# Designing a minibinder against an N-acetyltransferase domain

Our target is an N-acetyltransferase domain-containing protein from Actinomycetes.

Target sequence: MTEALRRTWAKDLDAQTLYELLKLRVEVFVVEQAIPYPELDGRDLLAETRHFWLETSDGEVICTLRLMEEHAGGEKAFRIGRLCTKRSARGQGHTTRLLRAALAEVGDYPCRINAQTYLADMYAQHGFVRDGDDFLDDGVPHVPMLRPGSGLAEKP

Starting minibinder: PPPRDRGRSVTAGMSPEEQIDFSLRVLEAFARMADPEEARRLRRSIARLRRARARATTDEERAAIIRAEGRLYLAYRRRRGIVTL

Modelled complex:
Amino acid sequence: MTEALRRTWAKDLDAQTLYELLKLRVEVFVVEQAIPYPELDGRDLLAETRHFWLETSDGEVICTLRLMEEHAGGEKAFRIGRLCTKRSARGQGHTTRLLRAALAEVGDYPCRINAQTYLADMYAQHGFVRDGDDFLDDGVPHVPMLRPGSGLAEKP
Amino acid sequence: PPPRDRGRSVTAGMSPEEQIDFSLRVLEAFARMADPEEARRLRRSIARLRRARARATTDEERAAIIRAEGRLYLAYRRRRGIVTL
């Protein structure tokens, strides 16, 4: 709770901060989860990409997410991904705090995630609904989820 | 197929046999990183899955192995409190 929440456009990140965000992501997604893939996918520095993170009073990055814009058929929507928490900082509500901050910036626009299925109920608490069939990604079940825009959350 | 919001899946285009073998290597890496008790349990499960892999002759049997590997992967993540997108 004393951790500072930071937000910036990708184009305004300094190199040291970008390095620390990406270091945490690689430690969790590639090393800890033991799936060797190109985690840096070319989207971290796009002009419309935003990065949110939590840092301790000592400046250590402990939780991060990436908020991207998508423009399908001329309609703006958002995508959240690359959410992760440093192992030693888990179980303290950090993902919820960052997710809420990102969704506040999303506002009334639609927002999409690809969730691991065992976490789908957690994301449903934030207004996401299943939006497609389950699929396997490197052997792990995932489901596309959508948080509808403009207060249409109850639409079938 | 899922949206183009993430990198290409490592296992895309793999046969079921290749997926099983890839996942076994992941589970072995988990065993190397786990506490001694968890590592012993993972290694027992890995040995069982290797035997099942050697015996498998049908697509259904291979799919069952893939699902069992997925359950071990998810248990590992849950034990560590991993919440990711």

All the structures and binding effects here are computed predictions, not laboratory measurements.

## R4W

Our first mutant, R4W, is predicted to leave binding about the same. In the binder's N-terminal loop, Arg4 hydrogen-bonds through its backbone to the target's Arg43. Tryptophan rests against that arginine instead, apparently an even trade. The starting design remains our template, the best design so far.

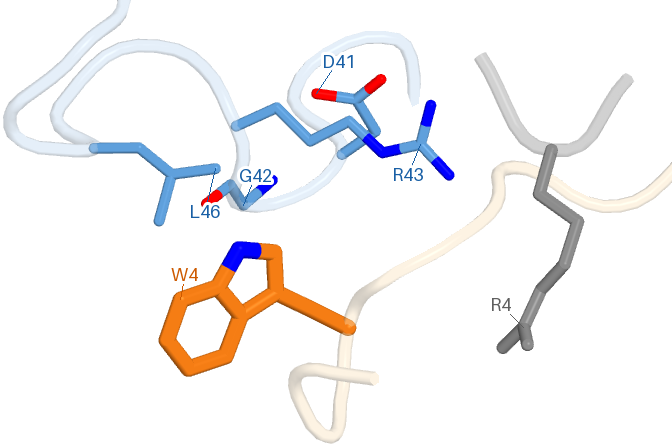
R4W near the target's Asp41, Gly42, Arg43 and Leu46, with the old side chain gray, the new one orange and target residues blue. Throughout, dashed lines are the polar contacts of just the one model drawn; only those that persist from model to model count as bonds in the text.

## A29G + R80P

This pair is predicted to destabilize the complex severely. Ala29, in the binder's first helix, grazes the target's Ala34. Arg80, in the third helix, lies against the target's Glu32 and Arg87, and its backbone hydrogen-bonds to Arg90. The model cannot place the mutant reliably. Glycine and proline both tend to disrupt helices, so either could be responsible.

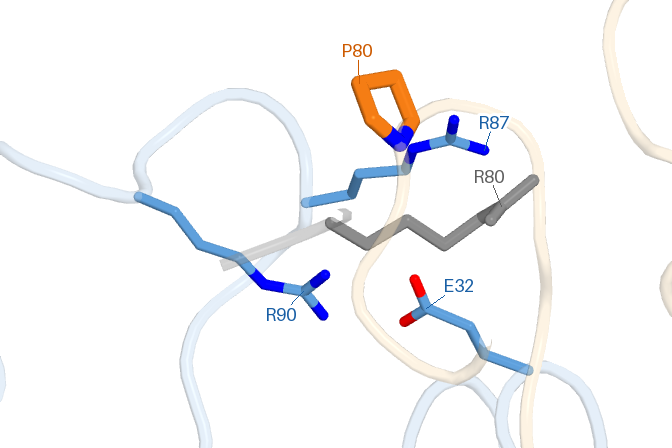
R80P laid onto the template's pose, beside the target's Glu32, Arg87 and Arg90.

## R6D + M33I + G81D

With these three mutations, the design is far less likely to bind, by the model. The binder's Arg6 and Gly81, both in loops, only brush the target, while Met33 in the first helix leans on the target's Glu32. No trustworthy pose emerges. Asp6 might be repelled by the target's nearby Asp137, but we cannot separate the three effects.

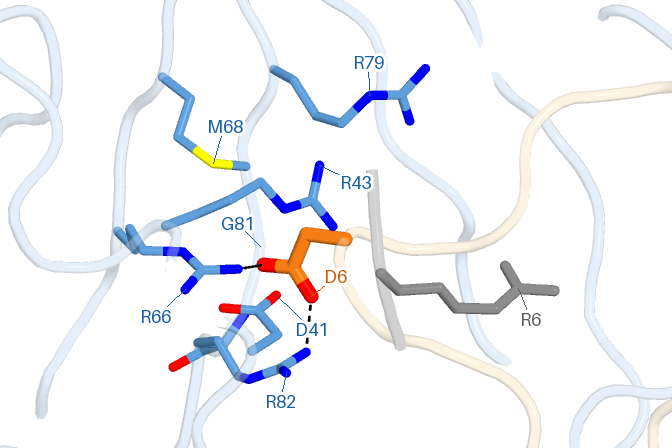
R6D, with target residues including Asp41, Arg43, Arg79 and Arg82.

## D5Q + I82L + L85E

This combination is predicted to weaken binding drastically. The binder's Asp5 touches the target's Arg43 and Arg79, and Ile82, in the C-terminal tail, meets Glu32 and Tyr118. Now look at the binder's last residue, Leu85. It nestles among the target's Ile80, Gly81, Leu83, Ile113, Ala115 and Tyr123, pairing backbone to backbone with Arg82 and Leu83. The mutant has no dependable pose. Putting a charge in so greasy a pocket is a plausible cause, though it is not tested alone.

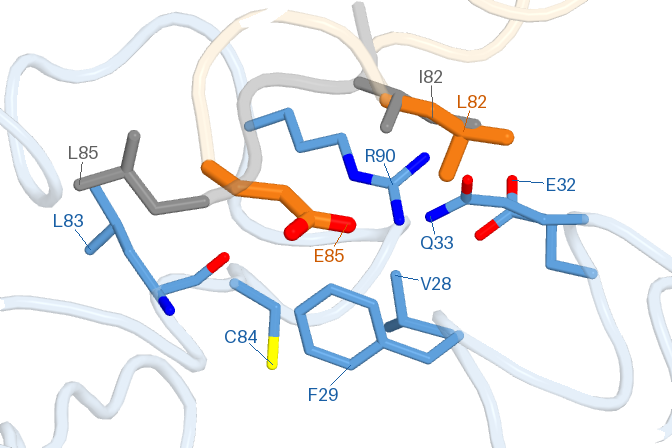
L85E and I82L laid onto the template's pose, with target residues including Phe29, Glu32, Gln33 and Leu83.

## A29P

On its own, A29P is predicted to diminish binding sharply, leaving the binder's position uncertain. The alanine's faint contact with the target's Ala34 seems too small to explain that. More likely, proline, which has no backbone NH to donate, distorts the first helix.

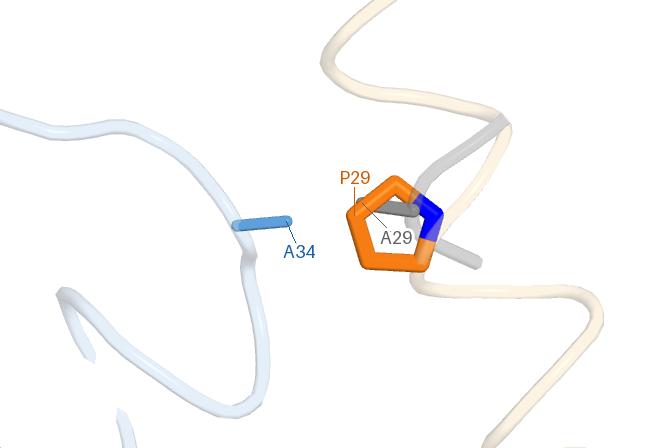
A29P beside the target's Ala34.

## A29G + V83Y

Here the model finds the mutant much less likely to bind and offers no reliable pose. In the template's tail, Val83 sits against the target's Thr95 and Leu119. Tyrosine may be too bulky there, or glycine may loosen the first helix opposite the target's Ala34.

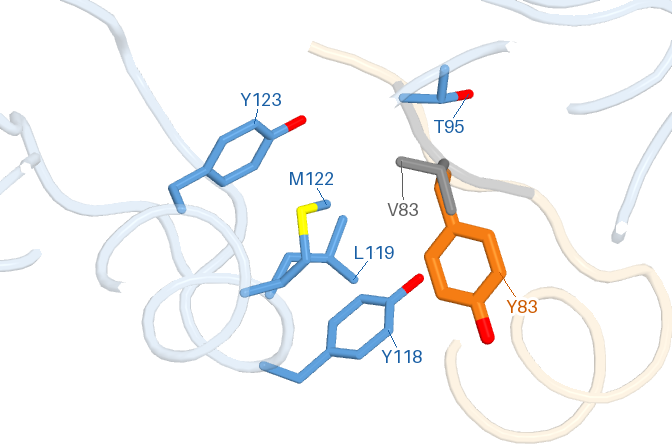
V83Y among the target's Thr95, Tyr118, Leu119, Met122 and Tyr123.

## G81Q

G81Q makes no appreciable difference to predicted binding. Glycine, at the start of the binder's tail, hardly reaches the target's Arg90, whereas glutamine lies against it. There seems to be room here but little to gain, and we keep the template.

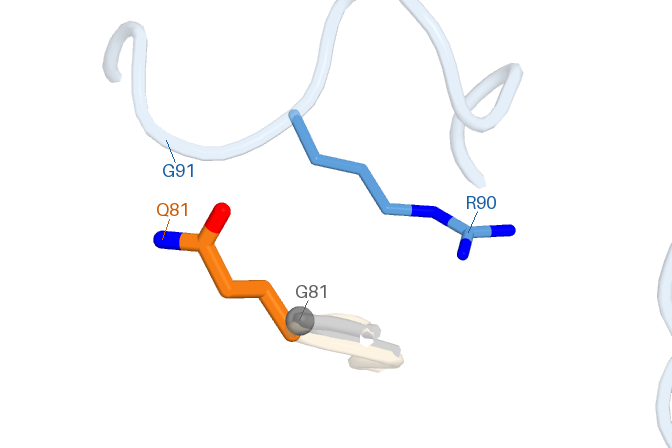
G81Q next to the target's Arg90 and Gly91.

## R6K + A29I + M33R

Together, these mutations are predicted to strengthen binding. The binder's Ile29 makes fuller contact with the target's Ala34 than alanine does. Where Met33 simply leans on Glu32, Arg33 hydrogen-bonds to the target backbone at Val31 and Glu32. That is near the end of a helix, where free carbonyls suit a positive donor. Lys6 holds no steady contact in this model.

Elsewhere, the binder's Leu74 gains the target's Gln116 and Pro141, while Arg4 lets go of Arg43. No single mutation can take the credit, and all three enter the new template.

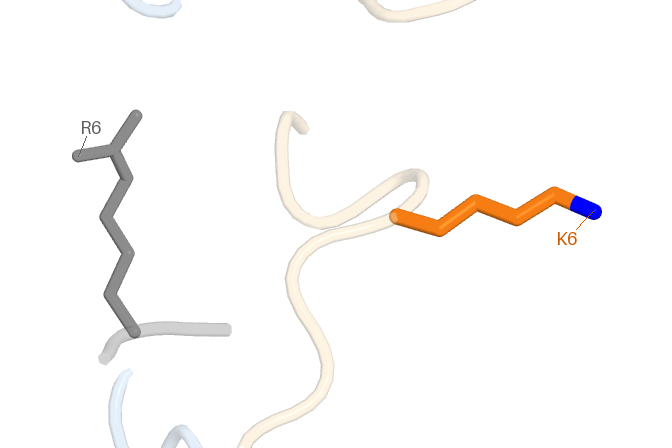
R6K, with the old binder laid onto the new pose and no target residue close enough to draw.

## V26N + L85Q

This mutant is predicted to destabilize the complex greatly, and its pose is unresolved. Both mutations make a hydrophobic contact polar: Val26, in the first helix, faces the target's Ala34, and Leu85 fills the pocket by Ile80 and Ile113. Burying an amide without hydrogen-bond partners could be costly at either site.

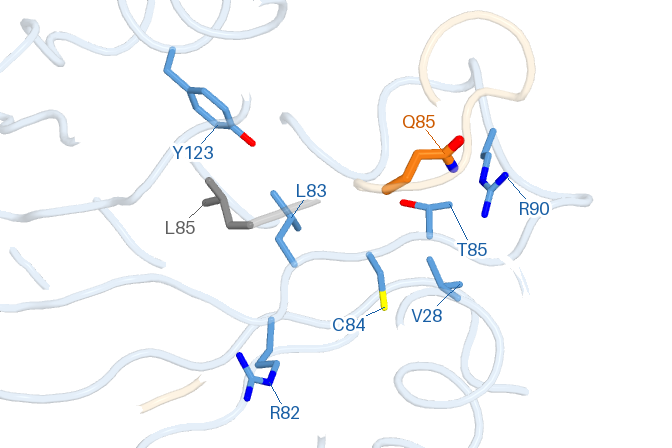
L85Q laid onto the template's pose, with target residues including Val28, Arg82, Leu83 and Tyr123.

## V10I + L85Y

V10I + L85Y is predicted to cause a steep drop in binding, again without a credible pose. Val10, in the N-terminal loop, touches the target's Tyr37 and Asp138, and its backbone hydrogen-bonds to the latter. Isoleucine is a modest enlargement, so suspicion falls on tyrosine crowding the pocket that holds Leu85. Still, every replacement of that leucine comes with other mutations.

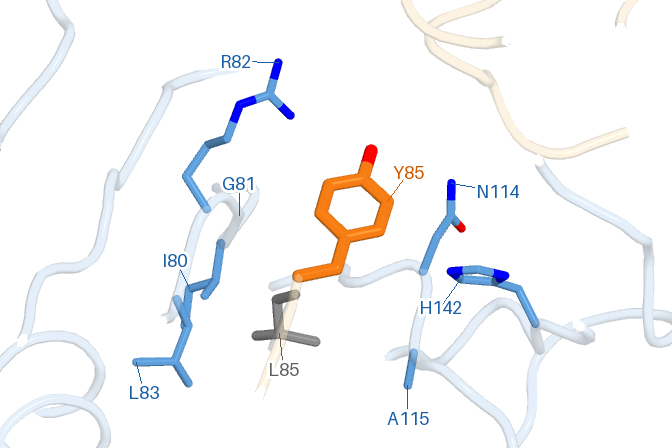
L85Y, with target residues including Ile80, Leu83, Asn114 and Ala115.

## P1W + P3W + R78I

These mutations are predicted to diminish binding greatly. At the binder's N-terminus, neither proline has a steady contact; Trp1 finds none either, while Trp3 reaches the target's Phe135. In the third helix, Ile78 touches the target's Tyr118 as Arg78 does. The binder's Arg77 swaps its hydrogen bond with Gln33 for one with Tyr118, and Leu74 loses Gln116. These shifts do not clearly explain so large a setback.

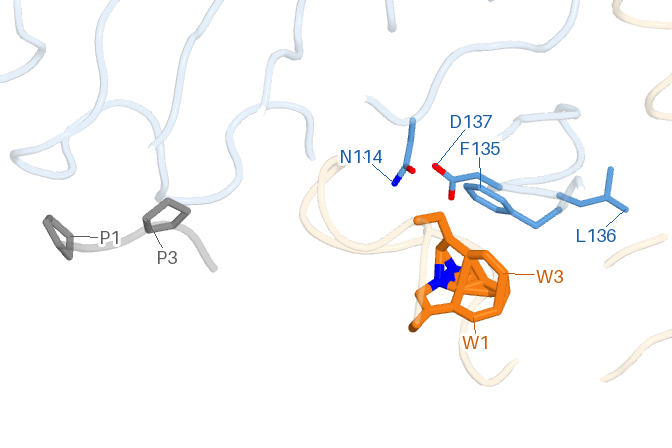
P3W and P1W, with the old binder laid onto the new pose, near the target's Asn114, Phe135, Leu136 and Asp137.

## T11Y + R33F

The model rates this double mutant far less likely to bind. The binder's Thr11, in the N-terminal loop, hydrogen-bonds to the target's Asp138 through both backbone and side chain; tyrosine merely rests against Asp138 and Gly139. Phe33 cannot make arginine's bonds to the target backbone and only skims Val31 and Arg87. New salt bridges, from the binder's Asp5 to Arg79 and its Arg80 to Glu32, apparently fail to compensate.

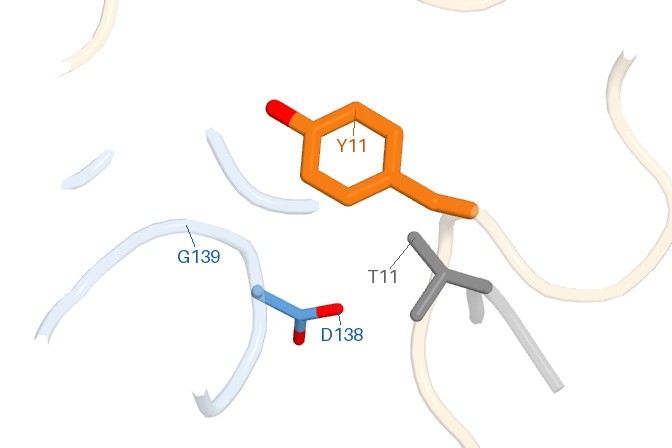
T11Y beside the target's Asp138 and Gly139.

## F30Y

F30Y is predicted to stabilize the complex. Phe30, in the first helix, lies against the target's Gln33 and Ala34. Tyrosine keeps that packing and adds a hydrogen bond to the backbone of Gln33. The binder's Val26 and Tyr73 also pick up the target's Ile35, and Arg8 reaches Pro38. This time we have a lone mutation, and the well-placed hydroxyl is the likely reason. We carry it into the template.

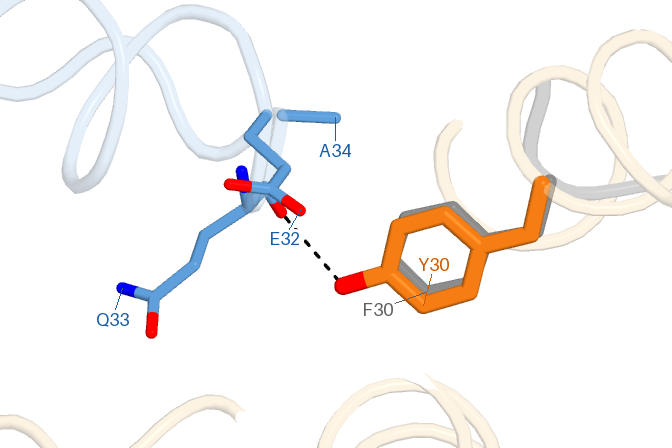
F30Y with the target's Glu32, Gln33 and Ala34.

## A63R + Y73I

This pair, both in the third helix, is predicted to boost binding. Position 63 has no steady target contact before or after. Tyr73 touches the target's Ile35, Gly139 and Val140, while the smaller isoleucine just grazes the last two. The binder's Phe22 now reaches Asp138 and Leu74 reaches Val140, though other contacts fade, including Arg80's hydrogen bond to the target's Arg90. Perhaps removing the ring lets its neighbors settle, but the contacts give no clear explanation. Both mutations join the template.

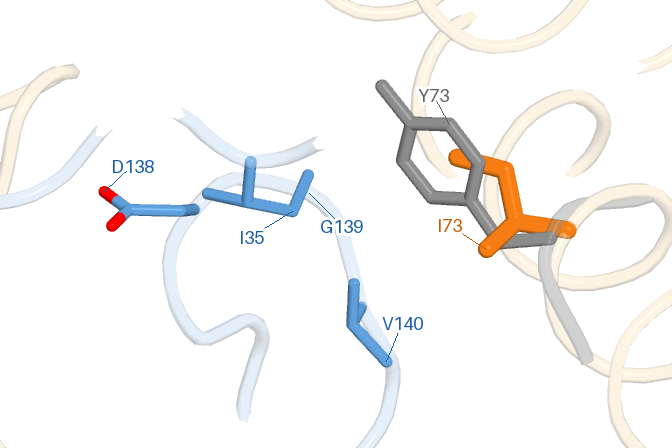
Y73I near the target's Ile35, Asp138, Gly139 and Val140.

## D5N + F22L

D5N + F22L is predicted to weaken binding. In the current template, Asp5 forms a salt bridge with the target's Arg79 and hydrogen-bonds to Arg43, Arg82 and Asn114. Neutral asparagine still hydrogen-bonds to Arg79 but loses the salt bridge and the link to Arg43. In the first helix, Phe22 spans the target's Ile35, Pro36 and Asp138, whereas leucine reaches only Pro36. Either loss could matter, and the template stands.

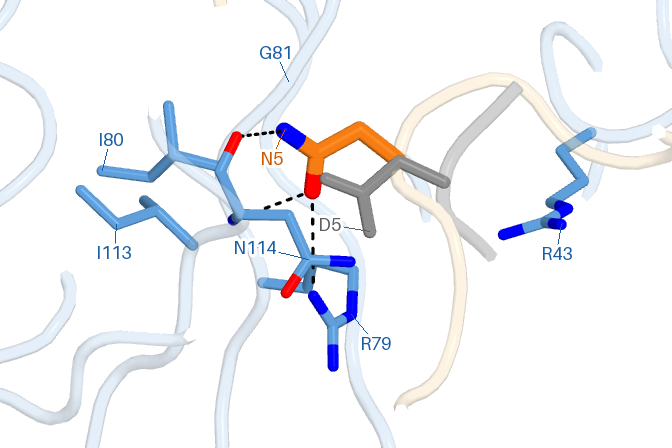
D5N, with target residues including Arg43, Arg79 and Asn114.

## R8L

With R8L, predicted binding is essentially unchanged. Arg8, in the N-terminal loop, is only loosely in touch with the target's Tyr37 and Pro38, and leucine has no lasting contact. The binder's Asp5 loses its backbone hydrogen bond to Arg82 at no evident cost. The position seems peripheral, and we retain arginine.

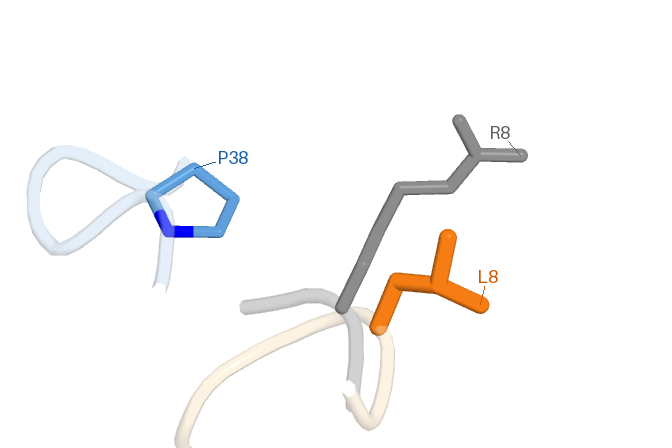
R8L near the target's Pro38.

## The resulting design

Our best design carries R6K + A29I + F30Y + M33R + A63R + Y73I. By the model, it is far more likely to bind than the starting design, and its interface is predicted with confidence.

Final sequence: PPPRDKGRSVTAGMSPEEQIDFSLRVLEIYARRADPEEARRLRRSIARLRRARARATTDEERRAIIRAEGRLILAYRRRRGIVTL

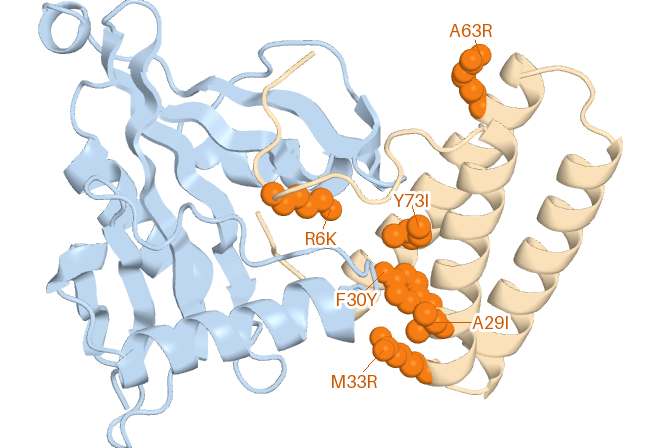
The whole final complex, with the target pale blue, the binder pale orange and side chains that differ from the start as orange spheres.

## What this target wants

So what do the predictions favor? Start with a tail that reaches into the target. The binder's Leu85 sits by the target's Ile80, Leu83, Ile113 and Tyr123, while Thr84 hydrogen-bonds to Gln33 and Gln116, and Val83 covers Leu119. Every mutant with a charged, polar or aromatic replacement at 85 fares badly, so leucine is the prudent choice, although none tests it alone.

Along the target's stretch from Val31 to Pro36, the predictions favor hydrophobic packing combined with donors for the backbone. The binder's Phe22 and Ile29 supply packing, and Tyr30, Arg33 and Arg77 supply hydrogen bonds. Tyr30 has the cleanest evidence as an improvement. In the third helix, Leu74 provides a hydrophobic contact with the target's Tyr118, Val140 and Pro141, and position 73 does not need a ring.

In the N-terminal loop, the favored design matches charges. The binder's Asp5 pairs with the target's Arg79, and in the final model Lys6 pairs with Asp137 and Asp138. Small hydroxyl side chains, Ser9 and Thr11, also hold Asp138.

Finally, the predictions argue against proline at binder position 29 and, less directly, against glycine there, proline at 80 and bulky rings at 11, 33 or 83. Positions 4, 8 and 81 tolerate the single mutations tried, with no predicted gain in binding.